Editing a minibinder against a Tenacibaculum lipoprotein

The target is a lipoprotein from Tenacibaculum, possibly a single domain of it.

Target sequence: MKNTIICCCLILTISCKKQSVNPVNLIVANNVATQYTTTQTPLNYFDSQKRKNSEPYKLKLASKKLQNNEYDLSISMELFDNAHFISPNAKREFKGKFKVVFNTTDKFSLLGKLIEKPLSVEEYDEHPFTNGTVNWVRKNTTYRQKIKLNSTKNFQIKGYIQFTIEPRCTLEKISFIIKQVNGKMSVELFGC

Starting binder: NINDLAISKSGYEKIISKALEYVETGNEEVKKELKKIAGKIGWDEKDFKLVLEYARKELEKEKQ

Here is the predicted structure of the unmutated complex.
């Protein structure tokens, strides 16, 4: 059974919680960079006959075990058709800035900073709603966050990735969940 | 500050013409459309008011 979320949806939204794992336009595979995510999913019962492979970006979430209880969480952003977003490294506090948020818990710690590769370059943007310096990410980019698990017990922690994708100019919020089950950590996108 | 909304030229253009139309005409149907766009952008009511204020000032400049 795919722990998939068939169920969820934009307008309609999705099945939430009961089929706790899954969605949707989003699929997570364990511990390899090959996680394919996003489909429309049950998600998205989009009037799906209209759905096309025209999304301006594709997000993949993966984890890789390092030493001891440390893991590398990676978020890969693939961009199409001149899509771009504001780097978390932009100095100004933009409402649409890319960020990764974890619910707080003593069950794990974030080690170090979120690493952006390739690094975005600061540029001046004279547009009225920016009018100043900004780091526009216009290339395919991977973000990495090292985390350390502080508990051997089973647990789950929710989080989300948020950014505004241009030029569509929509605020994207993509939920994920980190699970430790029997000492093994995984991460998956949570579409509802 | 309106500059902290930080959207691209395309995003600005998507919303500014509707904002100008609304502030000029008071057409409530245009306001509804503008609110849908703002919702997709993730703007709250404060952000929306800033955009409308900006549009009003731009309209005043055009009349001078």
């Amino acid at each position: 059974m795919k722990n998939t979320i068939i169920c969820c949806c934009l307008i309609l939204t999705i099945s939430c919680k009961k089929q706790s794992v899954n969605p949707v336009n989003l699929i997570v595979a364990n511990n390899v960079a090959t996680q394919y995510t996003t489909t429309q999913t049950p998600l998205n019962y989009f009037d799906s006959q209209k759905r096309k492979n025209s999304e301006p970006y594709k997000l993949k979430l993966a984890s890789k075990k390092l030493q001891n209880n440390e893991y590398d969480l990676s978020i890969s952003m693939e961009l199409f058709d001149n899509a771009h977003f504001i780097s978390p490294n932009a100095k100004r506090e933009f409402k649409g800035k890319f960020k990764v948020v974890f619910n707080t818990t003593d069950k794990f710690s974030l080690l170090g900073k979120l690493i952006e590769k390739p690094l975005s370059v600061e540029e001046y943007d004279e547009h009225p709603f920016t009018n100043g310096t900004v780091n526009w990410v216009r290339k395919n980019t991977t973000y990495r966050q090292k985390i350390k698990l502080n508990s051997t017990k089973n647990f789950q922690i929710k989080g989300y990735i948020q950014f505004t994708i241009e030029p569509r100019c929509t605020l994207e919020k993509i939920s994920f969940i980190i699970k430790q089950v029997n000492g093994k950590m995984s991460v998956e996108l949570f579409g509802c | 500050n309106i500059n902290d909304l930080a959207i691209s030229k395309s995003g600005y253009e998507k919303i500014i013409s509707k904002a100008l139309e609304y502030v000029e005409t008071g057409n409530e149907e245009v306001k509804k459309e503008l609110k849908k766009i703002a919702g997709k952008i993730g703007w709250d009511e404060k952000d929306f008011k800033l955009v409308l204020e900006y549009a009003r000032k731009e309209l005043e400049k055009e009349k001078q």

All structures and binding effects here are predicted by computation, and none has been measured at the bench.

Round 1. With V51→R, the binder appears in the prediction to hold the target less tightly. V51, in the binder's third helix, rests against the ring of target F129, and the arginine variant cannot be placed on the target with confidence. A long, charged side chain is probably a poor substitute for a compact hydrophobic one here. The starting design remains the running best.

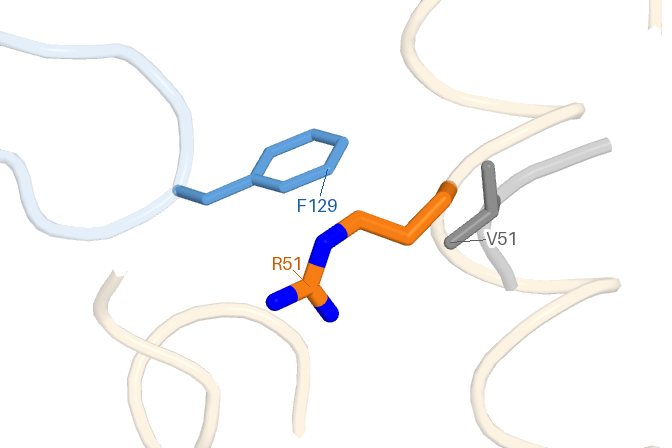
V51→R beside target F129, overlaid on the earlier pose, with the old side chain gray, the new one orange and the target blue. These views use one predicted model apiece and draw its polar contacts as dashes; the text counts only contacts that most of the models share.

Round 2. The edit S8→R is classed as strongly reducing predicted affinity. S8, in the loop before the binder's first helix, lies against target H84 and E166 and hydrogen-bonds to E166. Arginine could in principle pair with that glutamate, but no reliable pose emerges, which suggests that size matters more here than complementary charge. S8 stays.

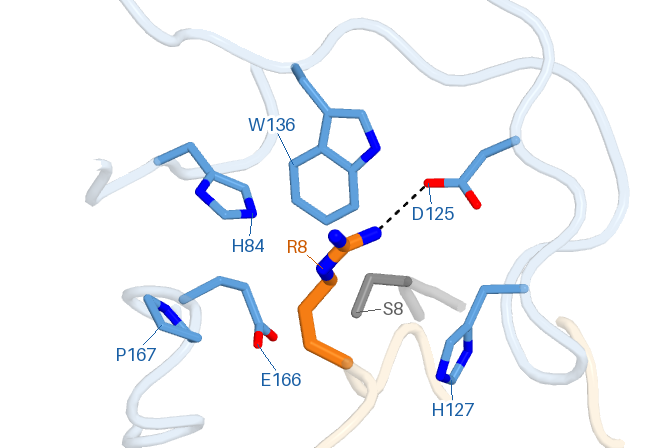
S8→R among target H84, D125, H127, W136 and E166.

Round 3. If I15→V is made, predicted binding is comparable. This residue of the binder's first helix only grazes target F129, whether as isoleucine or valine, so trimming a methyl group seems to cost little. The running best keeps I15.

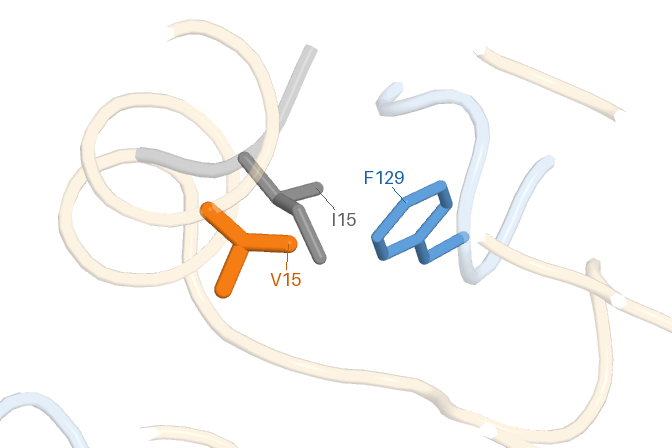
I15→V near target F129.

Round 4. For I7→Y, the computed call is much worse. Binder I7 is a loop residue that nestles against target F129 and C169 while its backbone hydrogen-bonds to target T130. Tyrosine leaves the pose uncertain. Its larger, rigid ring and polar tip may not fit the space that suits isoleucine, and the edit is dropped.

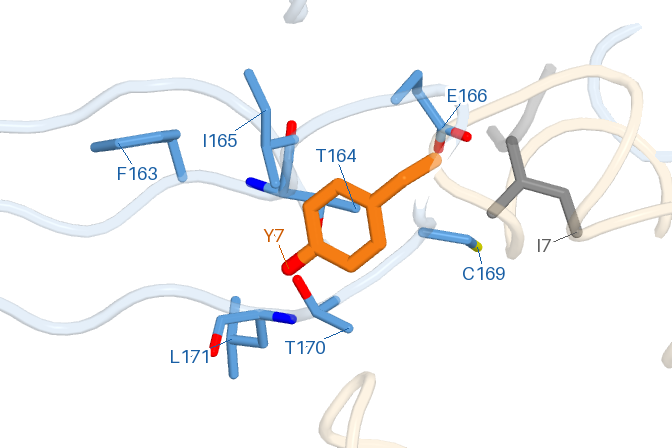
I7→Y overlaid on the earlier pose, with target T164, E166, C169 and L171.

Round 5. Introduced into the running best, Y54→Q produces a predicted loss in binding. Y54, in the binder's third helix, covers target P128 and F129. Aromatic rings pack well against both proline and phenylalanine, and flexible, polar glutamine presumably cannot supply the same surface. The variant has no dependable pose, and Y54 is retained.

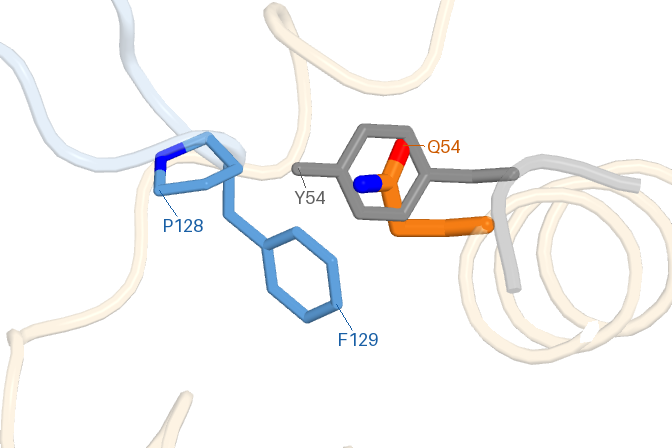
Y54→Q beside target P128 and F129.

Round 6. Versus the running best, A6→E is predicted to bind far worse. In the binder's opening loop, A6 touches target F94 and makes a backbone-to-backbone hydrogen bond with target F129. No trustworthy pose is found with glutamate, likely because it brings bulk and charge to a spot where the chains approach closely beside an aromatic ring. The edit is set aside.

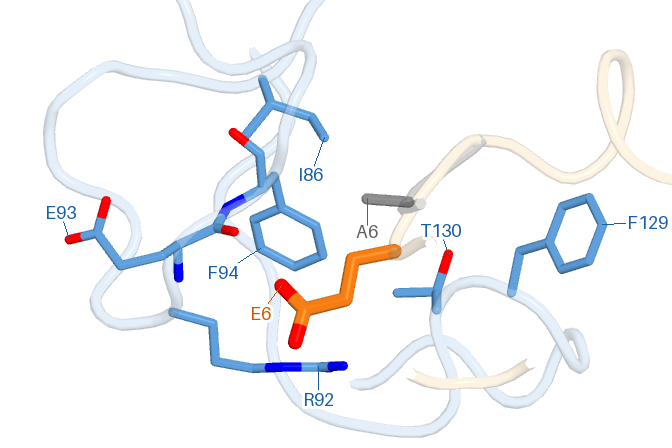
A6→E among target I86, R92, F94, F129 and T130.

Round 7. With S8→L, the modelled binder appears to grip the target much less tightly. Leucine removes the hydroxyl that bonds to target E166 and adds hydrophobic bulk, and the pose becomes uncertain. As with arginine, the side chain may simply be too large, so the serine stays.

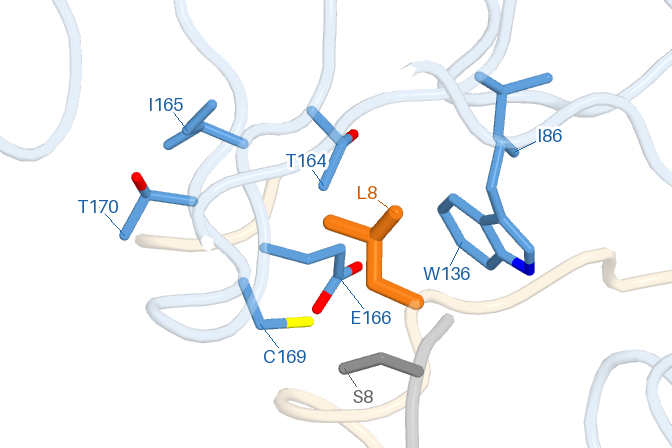
S8→L overlaid on the earlier pose, with target I86, W136, T164 and E166.

Round 8. The edit A6→G is classed as enhancing predicted affinity. Glycine gives up the contact with target F94 but keeps the backbone hydrogen bond to target F129. Binder I7 gains its own backbone bond to F129, and binder I15 now packs against that ring. Removing the methyl plausibly lets the loop settle closer, a reading that also fits the loss with glutamate. This variant becomes the running best.

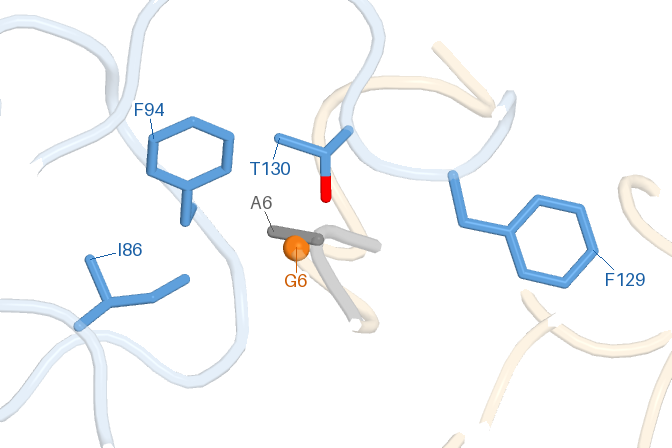
A6→G with target I86, F94, F129 and T130.

Round 9. If Y12→M is made, binding is predicted to be far poorer. Y12, in the binder's first helix, lies on target P128 and F129. Methionine is hydrophobic but lacks a broad, flat face, which may be why the variant cannot be positioned reliably. Y12 is kept.

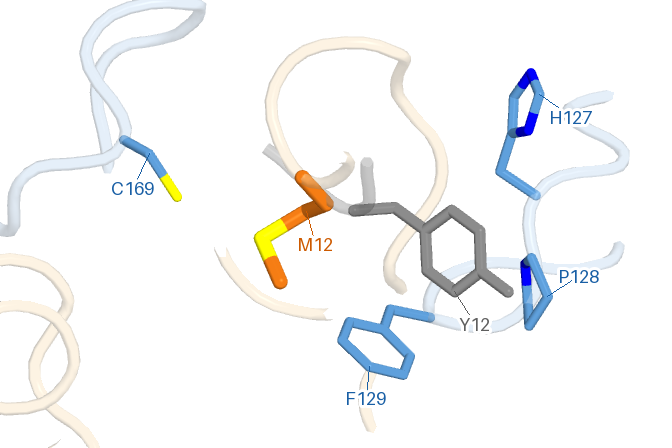
Y12→M overlaid on the earlier pose, with target H127, P128, F129 and C169.

Round 10. For S8→K, the computed call is much worse. In the running best, binder S8 sits against target W136 and E166, still hydrogen-bonded to the glutamate. Lysine, like arginine and leucine, yields no convincing pose. Charged and uncharged replacements have fared alike, which points to a shortage of room or a need for the serine hydroxyl. The edit is discarded.

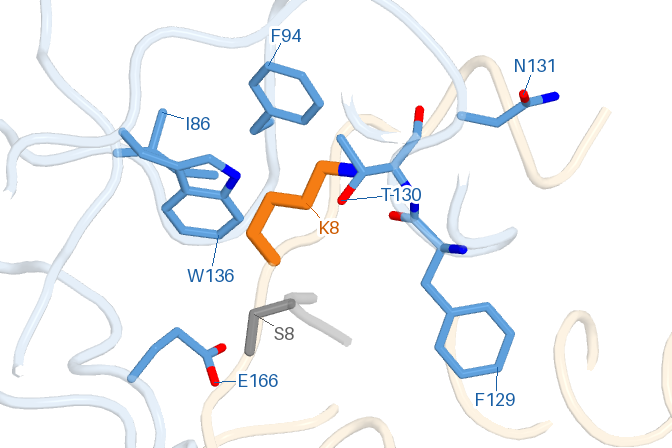
S8→K overlaid on the earlier pose, with target F94, F129, W136 and E166.

Round 11. Introduced into the running best, Y54→W produces a loss in modelled binding. Tryptophan reaches the same target residues as tyrosine, P128 and F129, so the contacts do not explain the drop. Together with the glutamine result, it suggests that tyrosine's particular size and shape suit this binder position. Y54 stays.

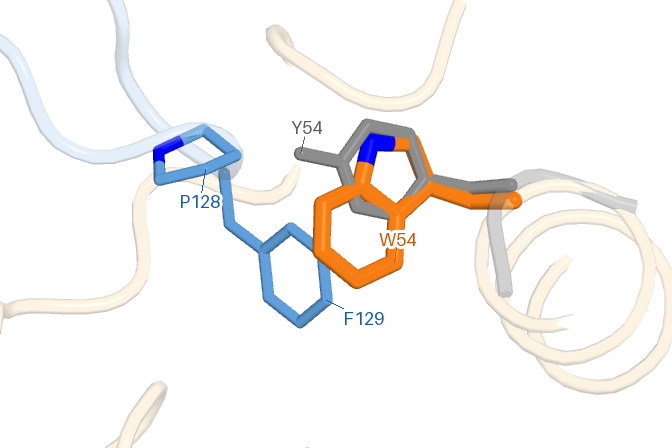
Y54→W beside target P128 and F129.

Round 12. Versus the running best, D47→R is expected to bind far worse. D47, in the binder's third helix, lies against target K95 and forms a salt bridge with it. Arginine would replace that attraction with repulsion between positive charges, the likely reason that no firm pose is found. The aspartate is retained.

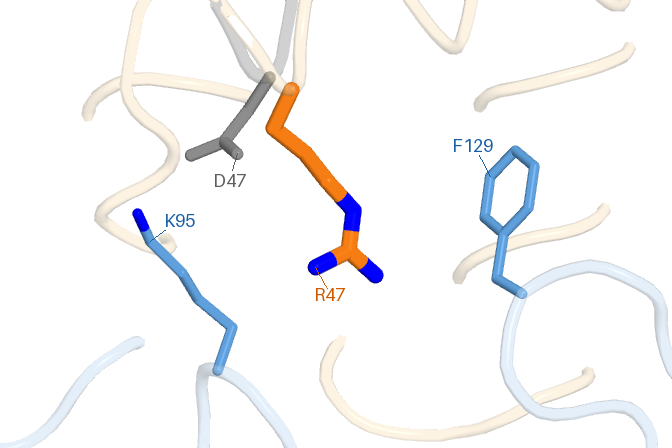
D47→R overlaid on the earlier pose, with target K95 and F129.

Round 13. With Y12→V, the binder appears less tightly bound in the model. The packing of position 12 on target P128 and F129 is lost, and valine only brushes target H127 and C169. The binder shifts, so that its I16 meets F129 in place of its I15. As with methionine, hydrophobicity alone seems insufficient without the ring. The running best is unchanged.

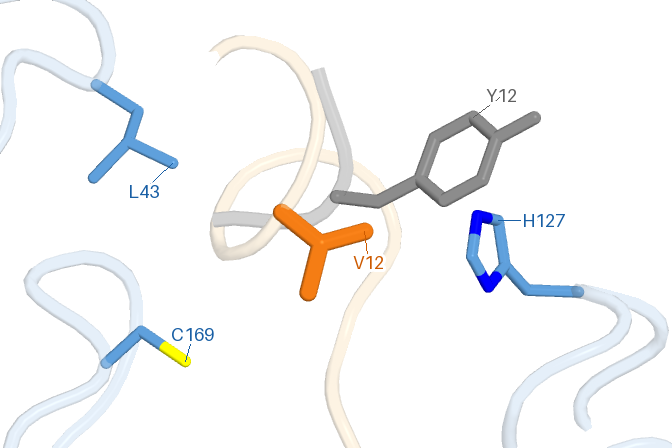
Y12→V with the old binder overlaid on the new pose, showing target L43, H127 and C169.

Round 14. The edit N3→G is classed as enhancing predicted affinity. Near the binder's N-terminus, N3 hydrogen-bonds through its backbone to target R92 and through its side chain to the backbone of target P128. Glycine keeps only the bond to R92, so the contacts do not account for the gain. It may allow a more comfortable loop conformation. The edit joins A6→G in the running best.

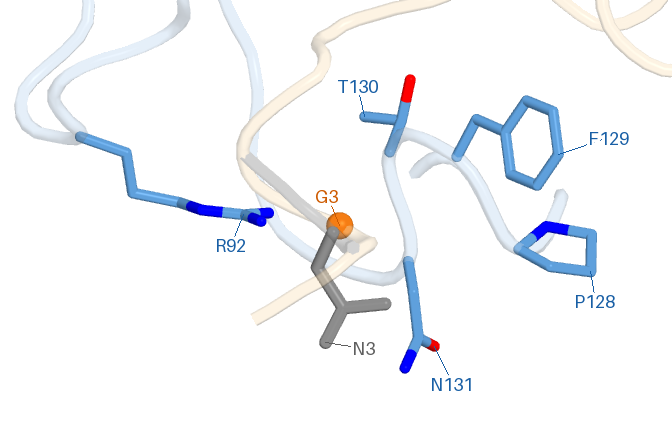
N3→G among target R92, P128, F129, T130 and N131.

Round 15. If I41→L is made, predicted binding is much better. Both side chains, in the binder's second helix, pack on target C169, and the contact changes lie elsewhere. Binder S8 gains a hydrogen bond to target H84, while binder S10 and the backbone of binder G11 gain bonds to target E166. Binder I7 stops packing on C169, and S8 on E166. Moving the branch one carbon farther from the backbone may reseat the binder enough for this polar network to form. The edit is carried forward.

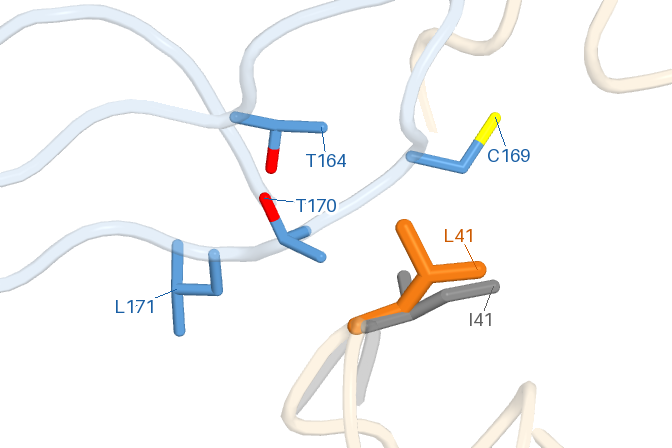
I41→L with target T164, C169, T170 and L171.

Round 16. For G11→Y, the computed call is far worse. G11, in the binder's first helix, offers a backbone hydrogen bond to target E166. Tyrosine reaches target C169 but loses that bond. Also lost are the bond from binder S8 to target H84, the packing of binder Y12 on target H127, and the bond from binder K14 to the backbone of target P167. The ring probably wedges the helix away from the target, and G11 stays.

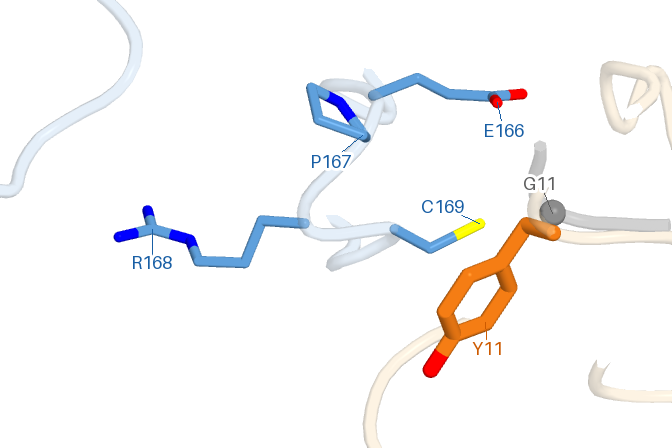
G11→Y with target E166, P167, R168 and C169.

Round 17. Introduced into the running best, S8→T produces a predicted loss in binding. Binder S8 now hydrogen-bonds to target H84 and E166, engages E166 through its backbone too, and touches target W136. Threonine merely packs on W136 and E166. Binder S10 and G11 also lose their bonds to E166, and binder Y12 leaves target H127. Even with a hydroxyl present, an added methyl seems to disturb the network, consistent with the steeper losses for larger residues. Serine is kept.

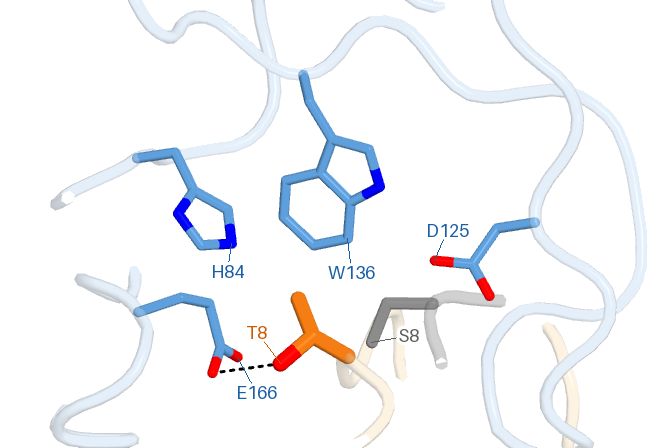
S8→T among target H84, D125, W136 and E166.

Round 18. Versus the running best, L41→Y is predicted to bind far worse. Tyrosine keeps the contact with target C169, adds target T164 and hydrogen-bonds to target E166, against which binder S8 now packs. However, E166 loses its bonds to binder S10 and to the backbones of binder S8 and G11. The tyrosine may compete for the glutamate or crowd its partners, undoing much of what came with leucine. L41 stays.

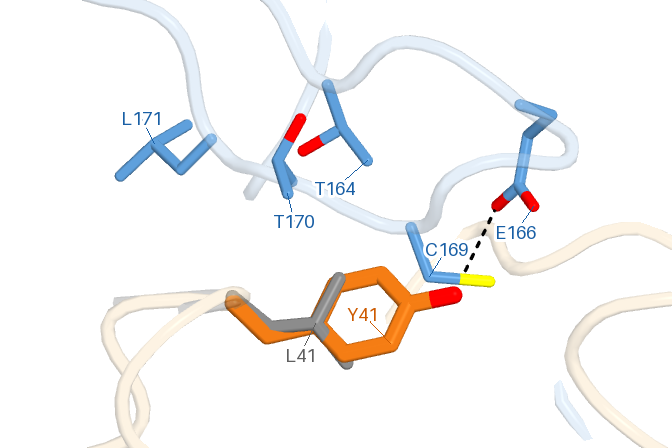
L41→Y with target T164, E166, C169, T170 and L171.

The best design overall carries N3→G + A6→G + I41→L. It has a confidently modelled interface and is predicted to bind far better than the start.

Final binder: NIGDLGISKSGYEKIISKALEYVETGNEEVKKELKKIAGKLGWDEKDFKLVLEYARKELEKEKQ

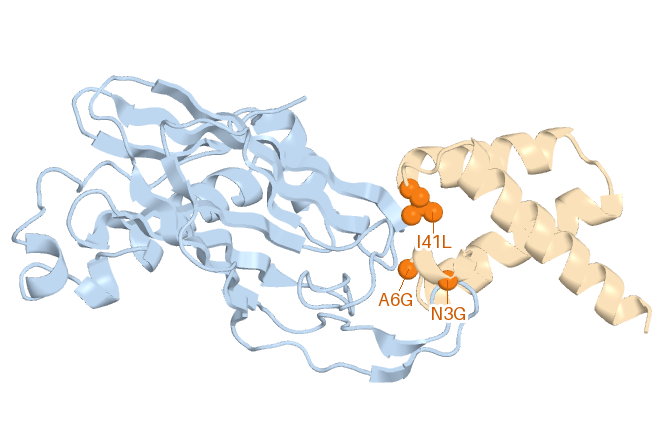
The final complex, with the target pale blue, the binder pale orange and the side chains that differ from the start as orange spheres.

The predictions favor a binder that surrounds target F129 with hydrophobic side chains, here I2, L5, I7, Y12, I15, V51 and Y54. Tyrosine is preferred at binder positions 12 and 54, which also cover target P128. Position 7 favors isoleucine over tyrosine and position 51 valine over arginine, while position 15 tolerates valine. Glycines at binder positions 3 and 6 suit a loop whose backbone bonds to target R92, F129 and T130.

Around target E166, the models favor very small binder residues: serine at 8 and glycine at 11, alongside the untested S10. Leucine at binder position 41, against target C169, supports this network best among the residues tried. Binder D47 is best left acidic opposite target K95, and the untested D4 and D44 form further salt bridges to target R92 and K95. The predictions disfavor bulk at binder positions 6, 8 and 11, positive charge facing K95, and new contacts that come at the expense of the hydrogen bonds to E166.